# Mutating a minibinder against a Bacillaceae transcriptional regulator

The target is a transcriptional regulator from Bacillaceae, or possibly one domain of it: MELNLVELPDHEKKIYEQIKKLSNPEKQMLWYLIKKTNIEGIALNPKIEKEMISLIKQEFIVINEIYKGEGFSFFILQKAPYLLRQLKKLGN

The starting design is a minibinder of 86 residues: NPNARILTREERERIEELKREIRENIALAKRYIEEGDAENLSKAERAILIGLTAYFQVLGQDNPGDEELEDEVVEILNEVERYFAQ

The two are predicted to dock like this:
């Protein structure tokens, strides 16, 4: 995945570089969640996978504590909103 | 690990407290599944995830996590989802 289309803030470029270092299963999980993210930057998933634990540890996803429904709710790339926006455009 | 941060005494004590709390909520979740207590099961599930997040925040990104604890968390959270899927 390439982000040559839009310049990002420097902080978000660093986050993108960190994402590129993820294992392939971790990248696939993060990409899957990004594609499901709503306008508020929130994604729902029915299960917790081991890859998601790694994404939580690295703060690429963060539990949404307000959500009380079925499954799990996460804020996705909360520290990189412009990166998230661009990645969602590429996936659509 | 070569890039691991040296944890202070206070950080080590907080980590052990957080691990203990996570494991206590895992045990509670197992009990609530046996009892069919869906409301408290949901609360225990959320407490496990919140506790795990706090644990990672104290541990830091460069220090390796406790793989046994992480596996226990994945196992119980998916057990809870199987419970609700019925």

Every structure and outcome described here is computed rather than measured.

The site on the target combines a helix (K50, I53, I56, K57, Q58), strand residues (I63, F72, S73, F74) and loop residues (I48, E59, N64, E65, Y67, G71). It offers hydrophobic side chains bordered by polar and charged ones. The starting binder meets it with helix 2, helix 3 and the loop between them. Binder L49, F56, V74 and L77 supply nonpolar contacts, while binder E70 and D71 form salt bridges with target K50.

Each round makes one mutation in the running best, the most favorable design up to that point.

## Round 1: Q61L

The predicted consequence of Q61L is stronger binding. In the binder's loop, Q61 lies against target Q58 and hydrogen bonds with its backbone and with target K57. Leucine keeps only the packing against Q58, which suggests that nonpolar contact is worth more here than those bonds. Q61L joins the running best.

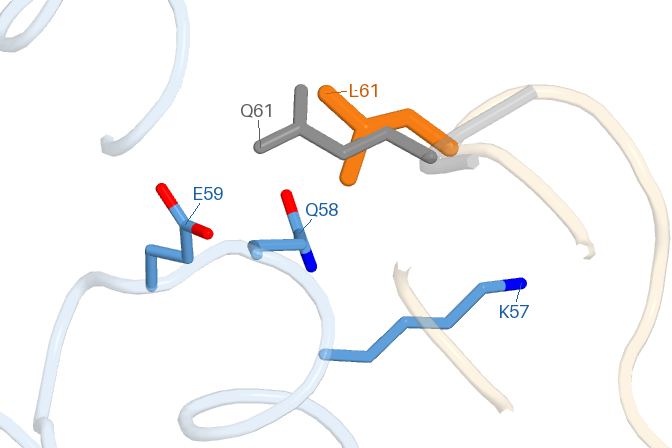
Q61L near target K57, Q58 and E59, with the old side chain gray, the new one orange and target residues blue. Each close-up shows one of several predicted models, with close polar atoms joined by dashes; the description keeps to bonds found in a majority of the models.

## Round 2: P64V

Should P64V be made, recognition of the target is expected to stay about the same. The loop proline only grazes target K57, and valine finds no lasting contact. Binder V74 also leaves target K50. Position 64 seems peripheral, and the running best keeps proline.

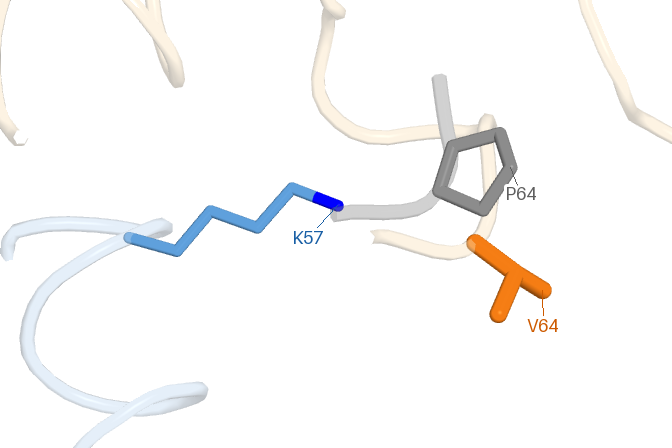
P64V beside target K57.

## Round 3: N78F

If N78F is tested, it is predicted to come out far behind the running best. N78, in helix 3, rests against target I48 and hydrogen bonds to its backbone. Phenylalanine cannot make that bond and meets target K50 instead. The binder moves, bringing its L49 to I48 but losing the hydrogen bond from its N63 to target K57. Asparagine stays.

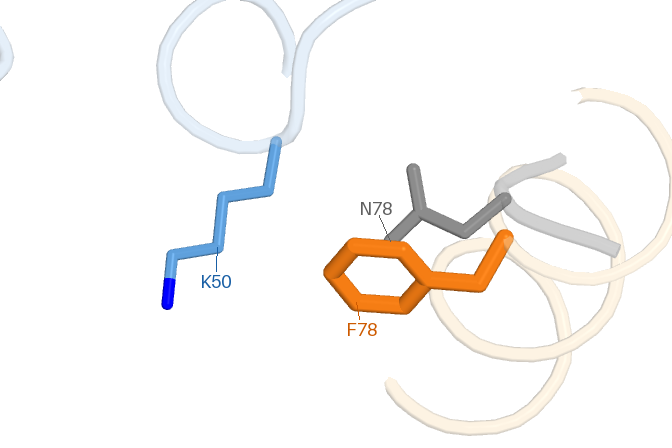
N78F near target K50, with the old binder laid onto the new pose.

## Round 4: L61E

Predicted binding deteriorates sharply after L61E. Leucine's contact with target Q58 gives way to a model in which the binder cannot be placed reliably, so no new contacts can be read. A charged carboxylate plausibly suits this spot poorly, in keeping with the preference for leucine over glutamine. L61 stays.

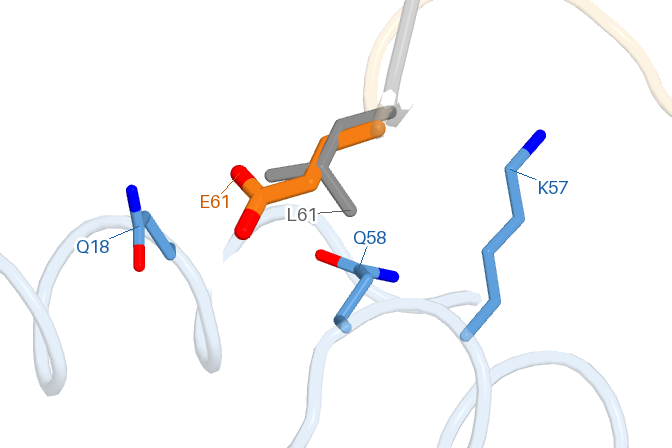
L61E with target Q18, K57 and Q58.

## Round 5: N78R

N78R yields a binder that is computed to be far looser than the running best. Arginine gives up the contacts with target I48 and brings a positive charge close to target K50. The binder shifts, and new hydrogen bonds from its R46 to the backbone of target G69 and G71 do not compensate. Both replacements for N78 are larger and lose its backbone bond, a likely shared cause. Neither is kept.

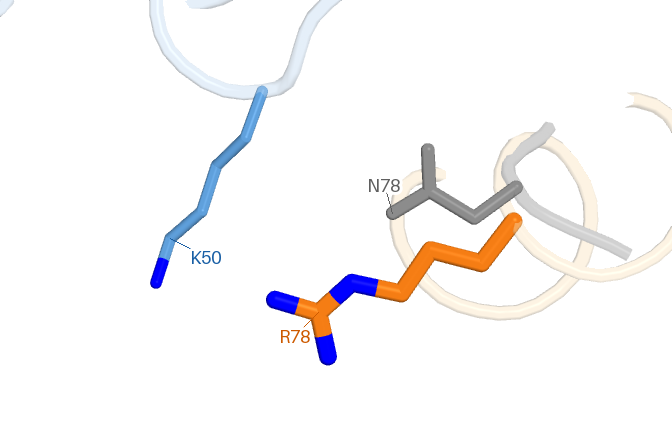
N78R near target K50, with the old binder laid onto the new pose.

## Round 6: L49A

The expected consequence of L49A is weaker binding. From helix 2, L49 reaches target I63 and F72, whereas alanine reaches only I63. A methyl group is probably too small to cover this hydrophobic patch, and leucine is retained.

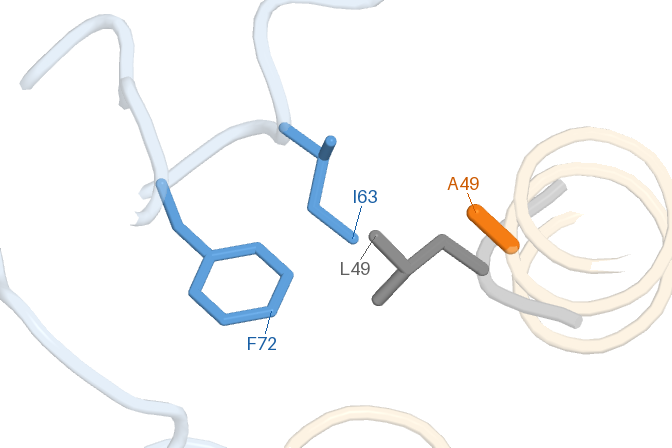
L49A facing target I63 and F72.

## Round 7: L77V

Should L77V be made, the model predicts that recognition will improve. L77, in helix 3, lies against target I48 and F72, while the shorter valine merely brushes target I53. The binder settles into a new position, where its L49 meets target I48, its R46 meets target K68 and its E81 meets target K50. Other contacts go, including binder L49 with target I63 and binder F56 with target I53.

The gain probably comes from this reseating, since valine itself touches so little. L77V is carried forward alongside Q61L.

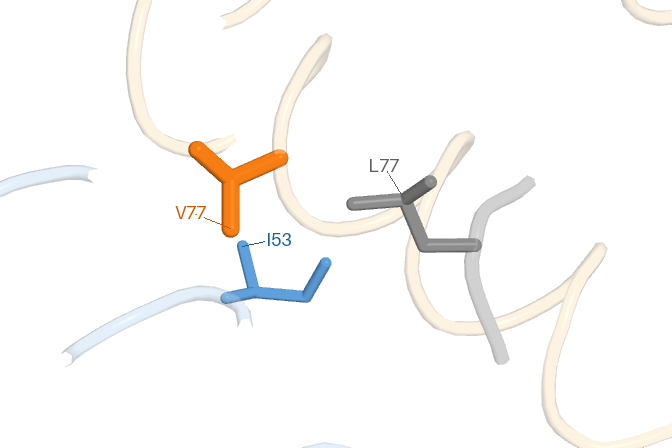
L77V near target I53, with the old binder laid onto the new pose.

## Round 8: F56M

If F56M is tested, it is expected to fall behind the running best. F56, in helix 2, lies against target I56 and K57. Methionine keeps only K57, and binder L52 loses target I53. The flat, rigid ring seems to cover the target helix better than a flexible chain does, so F56 remains.

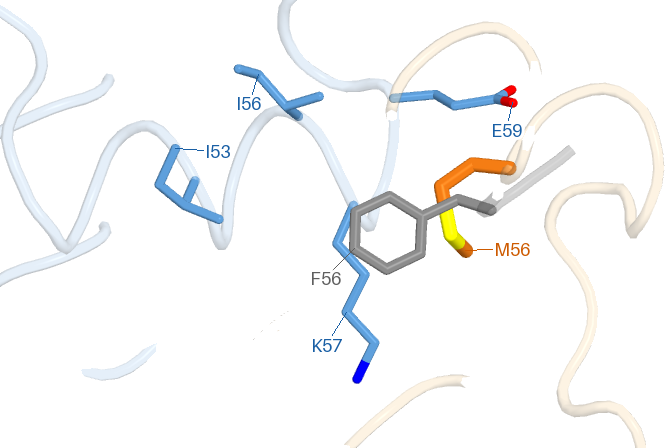
F56M among target I53, I56, K57 and E59.

## Round 9: E45W

Modelled binding deteriorates greatly after E45W. E45, in helix 2, touches target F72, and tryptophan reaches both F72 and target I48. However, the binder is displaced: its E81 leaves target K50 and I53, and its F84 leaves I48. The added local contact apparently costs a better overall fit, and the mutation is dropped.

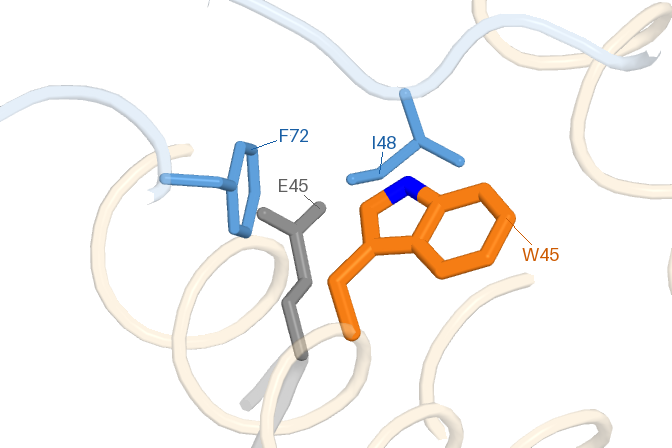
E45W beside target I48 and F72.

## Round 10: Q57Y

The Q57Y variant is predicted to bind far more loosely than the running best. Q57, in helix 2, lightly touches target E59, and tyrosine finds no steady partner. The binder moves much as it does with E45W, losing the same contacts through its E81 and F84. Local contacts do not explain so large an effect. Glutamine stays.

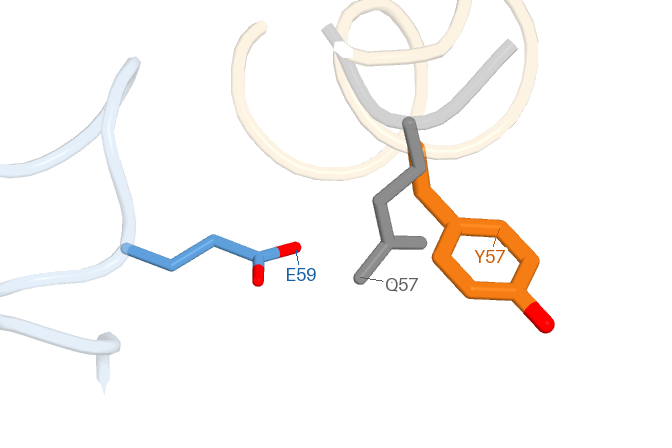
Q57Y near target E59.

## Round 11: L49P

The computed consequence of L49P is weakened binding. Proline touches target I48 and F72, as leucine now does, and binder I50, V77 and V80 even gain contacts. The cause may lie within helix 2, since proline lacks the amide hydrogen that a helical backbone needs. Leucine is kept.

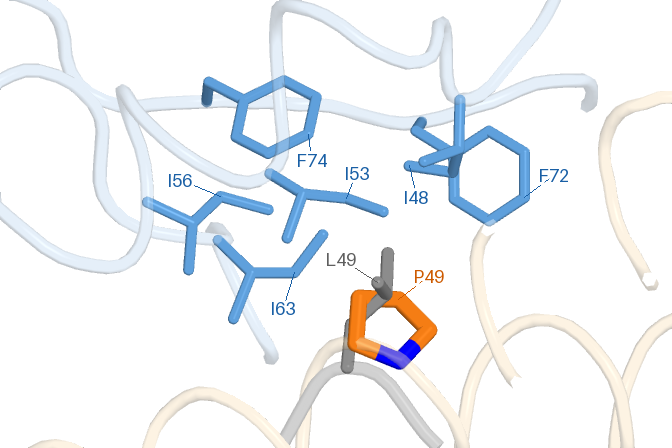
L49P with target I48, I53, I56, I63, F72 and F74.

## Round 12: E45H

Should E45H be made, recognition is expected to deteriorate severely. Glutamate lies against target F72, but with histidine the model finds no dependable arrangement of the complex. Together with E45W, this suggests that a ring fits poorly here or that the negative charge matters, though the two cannot be separated. E45 stays.

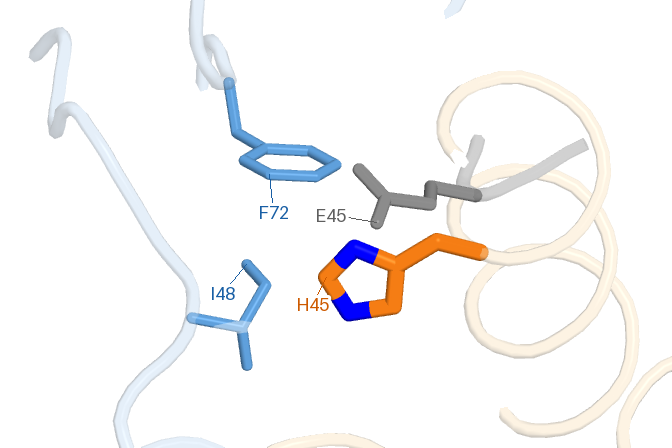
E45H beside target I48 and F72.

## Round 13: E81Y

If E81Y is tested, it is predicted to finish roughly level with the running best. E81, in helix 3, contacts target K50 and I53, while tyrosine meets target K47 and E49. As the binder shifts, its R46 trades target K68 for F72, and its E45 gains target I48 while its F84 loses it. The exchanges appear to cancel, and glutamate is retained.

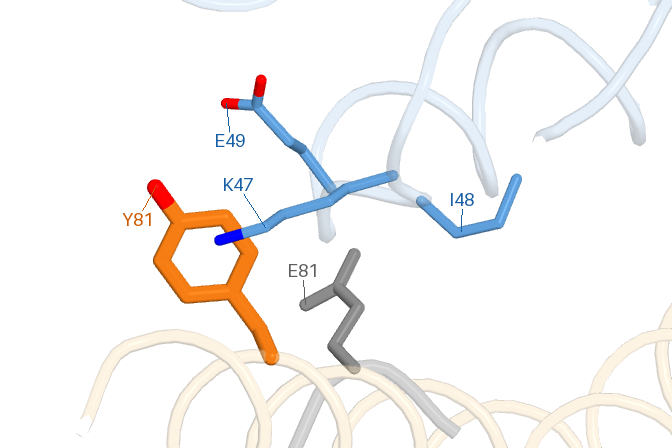
E81Y near target K47, I48 and E49, with the old binder laid onto the new pose.

## Round 14: F56W

Predicted binding falls steeply after F56W. Tryptophan preserves phenylalanine's contacts with target I56 and K57, but binder L52 loses target I53, as it does with F56M. The larger ring may disturb the packing next door, although contacts alone do not account for the size of the loss. F56 remains.

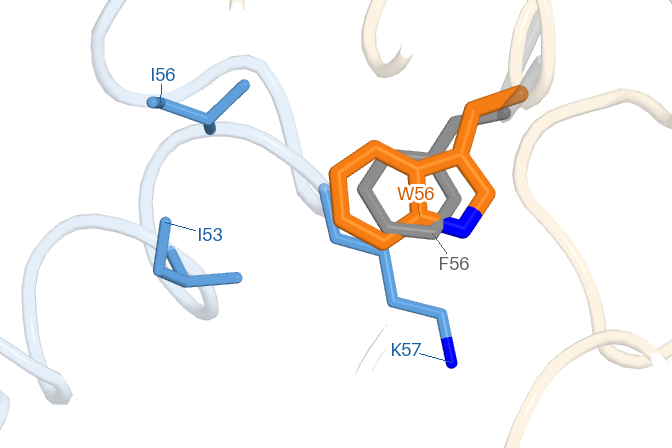
F56W against target I53, I56 and K57.

## Round 15: L49M

The L49M variant is computed to bind on par with the running best. Methionine keeps leucine's contacts with target I48 and F72 and adds target I63, while binder F56 regains target I53. Unlike alanine or proline, it is both long and comfortable in a helix, which may explain why it is tolerated. With no clear gain, L49 stays.

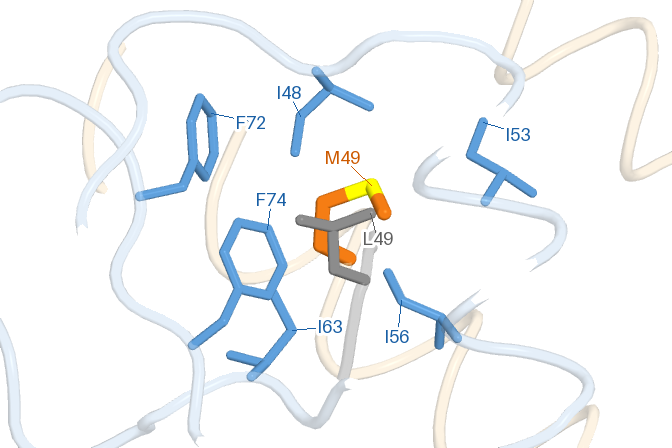
L49M with target I48, I53, I56, I63, F72 and F74.

## Round 16: R46Y

The predicted consequence of R46Y is strengthened binding. R46, in helix 2, lies against target K68, another positive residue. Tyrosine instead sets its ring against target I63 and F72 and hydrogen bonds to the backbone of target G71 and S73. Binder L49 also recovers I63. A nonpolar ring with a polar tip seems well matched to hydrophobic side chains beside accessible backbone. R46Y enters the running best.

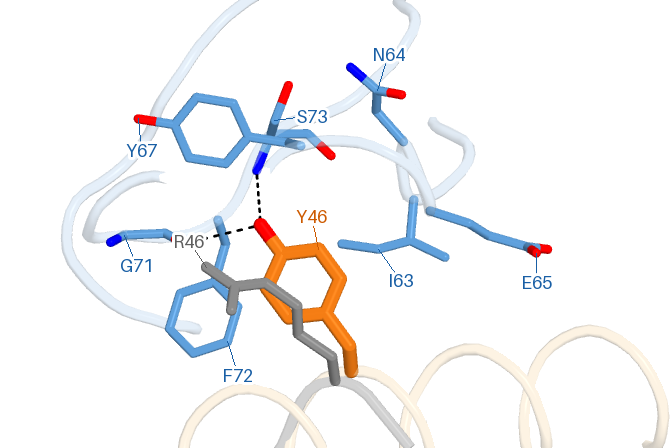
R46Y with target I63, N64, E65, Y67, G71, F72 and S73.

## Round 17: Y46L

Should Y46L be made, modelled recognition deteriorates greatly. Leucine keeps target I63 but loses target F72 and the backbone hydrogen bonds, and binder L49 slips off I63. Hydrophobicity alone appears insufficient, so tyrosine stays.

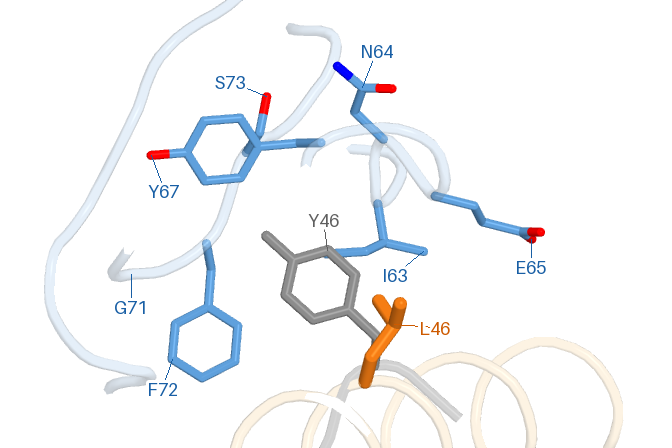
Y46L with target I63, N64, E65, Y67, G71, F72 and S73.

## Round 18: E81D

If E81D is tested, it is expected to trail the running best. Glutamate now contacts target K50, and aspartate touches both K50 and target I53, while binder L52 loses I53. The charge is unchanged, so the shorter side chain may fit less well, though the contacts give no clear reason. E81 is kept.

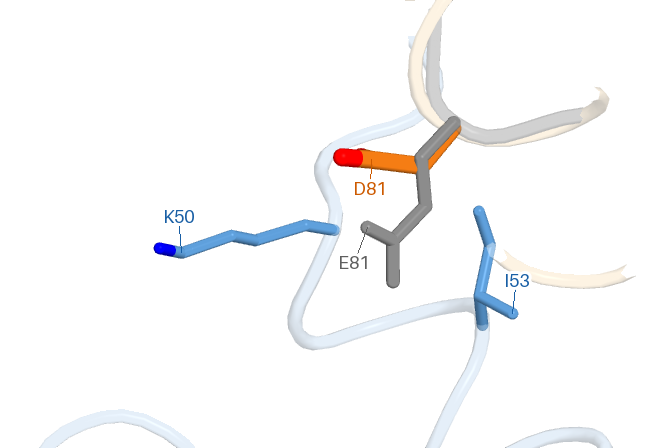
E81D near target K50 and I53.

## Round 19: Y46F

Predicted binding deteriorates sharply after Y46F. Phenylalanine touches target I63 and E65 but loses target F72 and the hydrogen bonds to target G71 and S73. Binder L49, L61 and F84 lose contacts too. Only the hydroxyl has been removed, so its bonds probably anchor the ring and help seat the rest of the binder. Y46 stays.

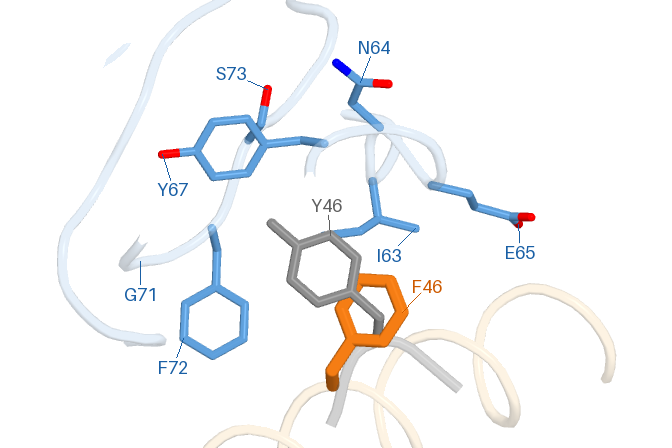
Y46F with target I63, N64, E65, Y67, G71, F72 and S73.

## The design with Q61L, L77V and R46Y

The overall best carries these three mutations and is predicted to bind far better than the starting design, with a confidently modelled interface.

Its sequence is: NPNARILTREERERIEELKREIRENIALAKRYIEEGDAENLSKAEYAILIGLTAYFQVLGLDNPGDEELEDEVVEIVNEVERYFAQ

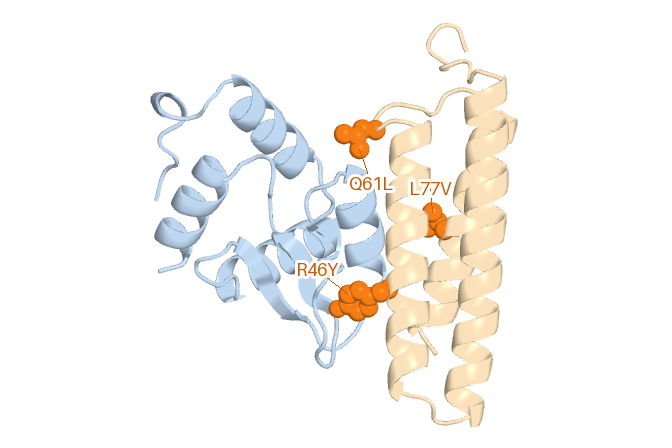
The final complex, with the target pale blue, the binder pale orange and side chains that differ from the start as orange spheres.

## What the target asks of a binder

The predictions favor covering the hydrophobic patch of target I48, I63 and F72 while hydrogen bonding to the backbone beside it. Tyrosine at binder position 46 does both, and neither leucine nor phenylalanine replaces it. Position 49 needs a long, helix-compatible hydrophobic residue such as leucine or methionine. Binder E45 and F84 add to the contact with this patch.

Along the target helix, the models prefer phenylalanine at binder position 56, against target I56 and K57, and leucine at 61, against target Q58. Binder L52 covers target I53, and every variant that loses this contact fares worse. Binder Q57 ends up hydrogen bonded to target E59. In helix 3, valine is favored over leucine at 77, apparently for how it lets the binder sit. Glutamate suits 81, beside target K50, although tyrosine was tolerated when tried.

The predictions argue against tryptophan or histidine at binder position 45, alanine or proline at 49, methionine or tryptophan at 56, tyrosine at 57, glutamate at 61 and aspartate at 81. They also disfavor phenylalanine or arginine at 78, as tested before L77V moved the binder. Extra local contact is no guarantee of better predicted binding on this target, so each side chain is best judged by how the whole binder sits around it.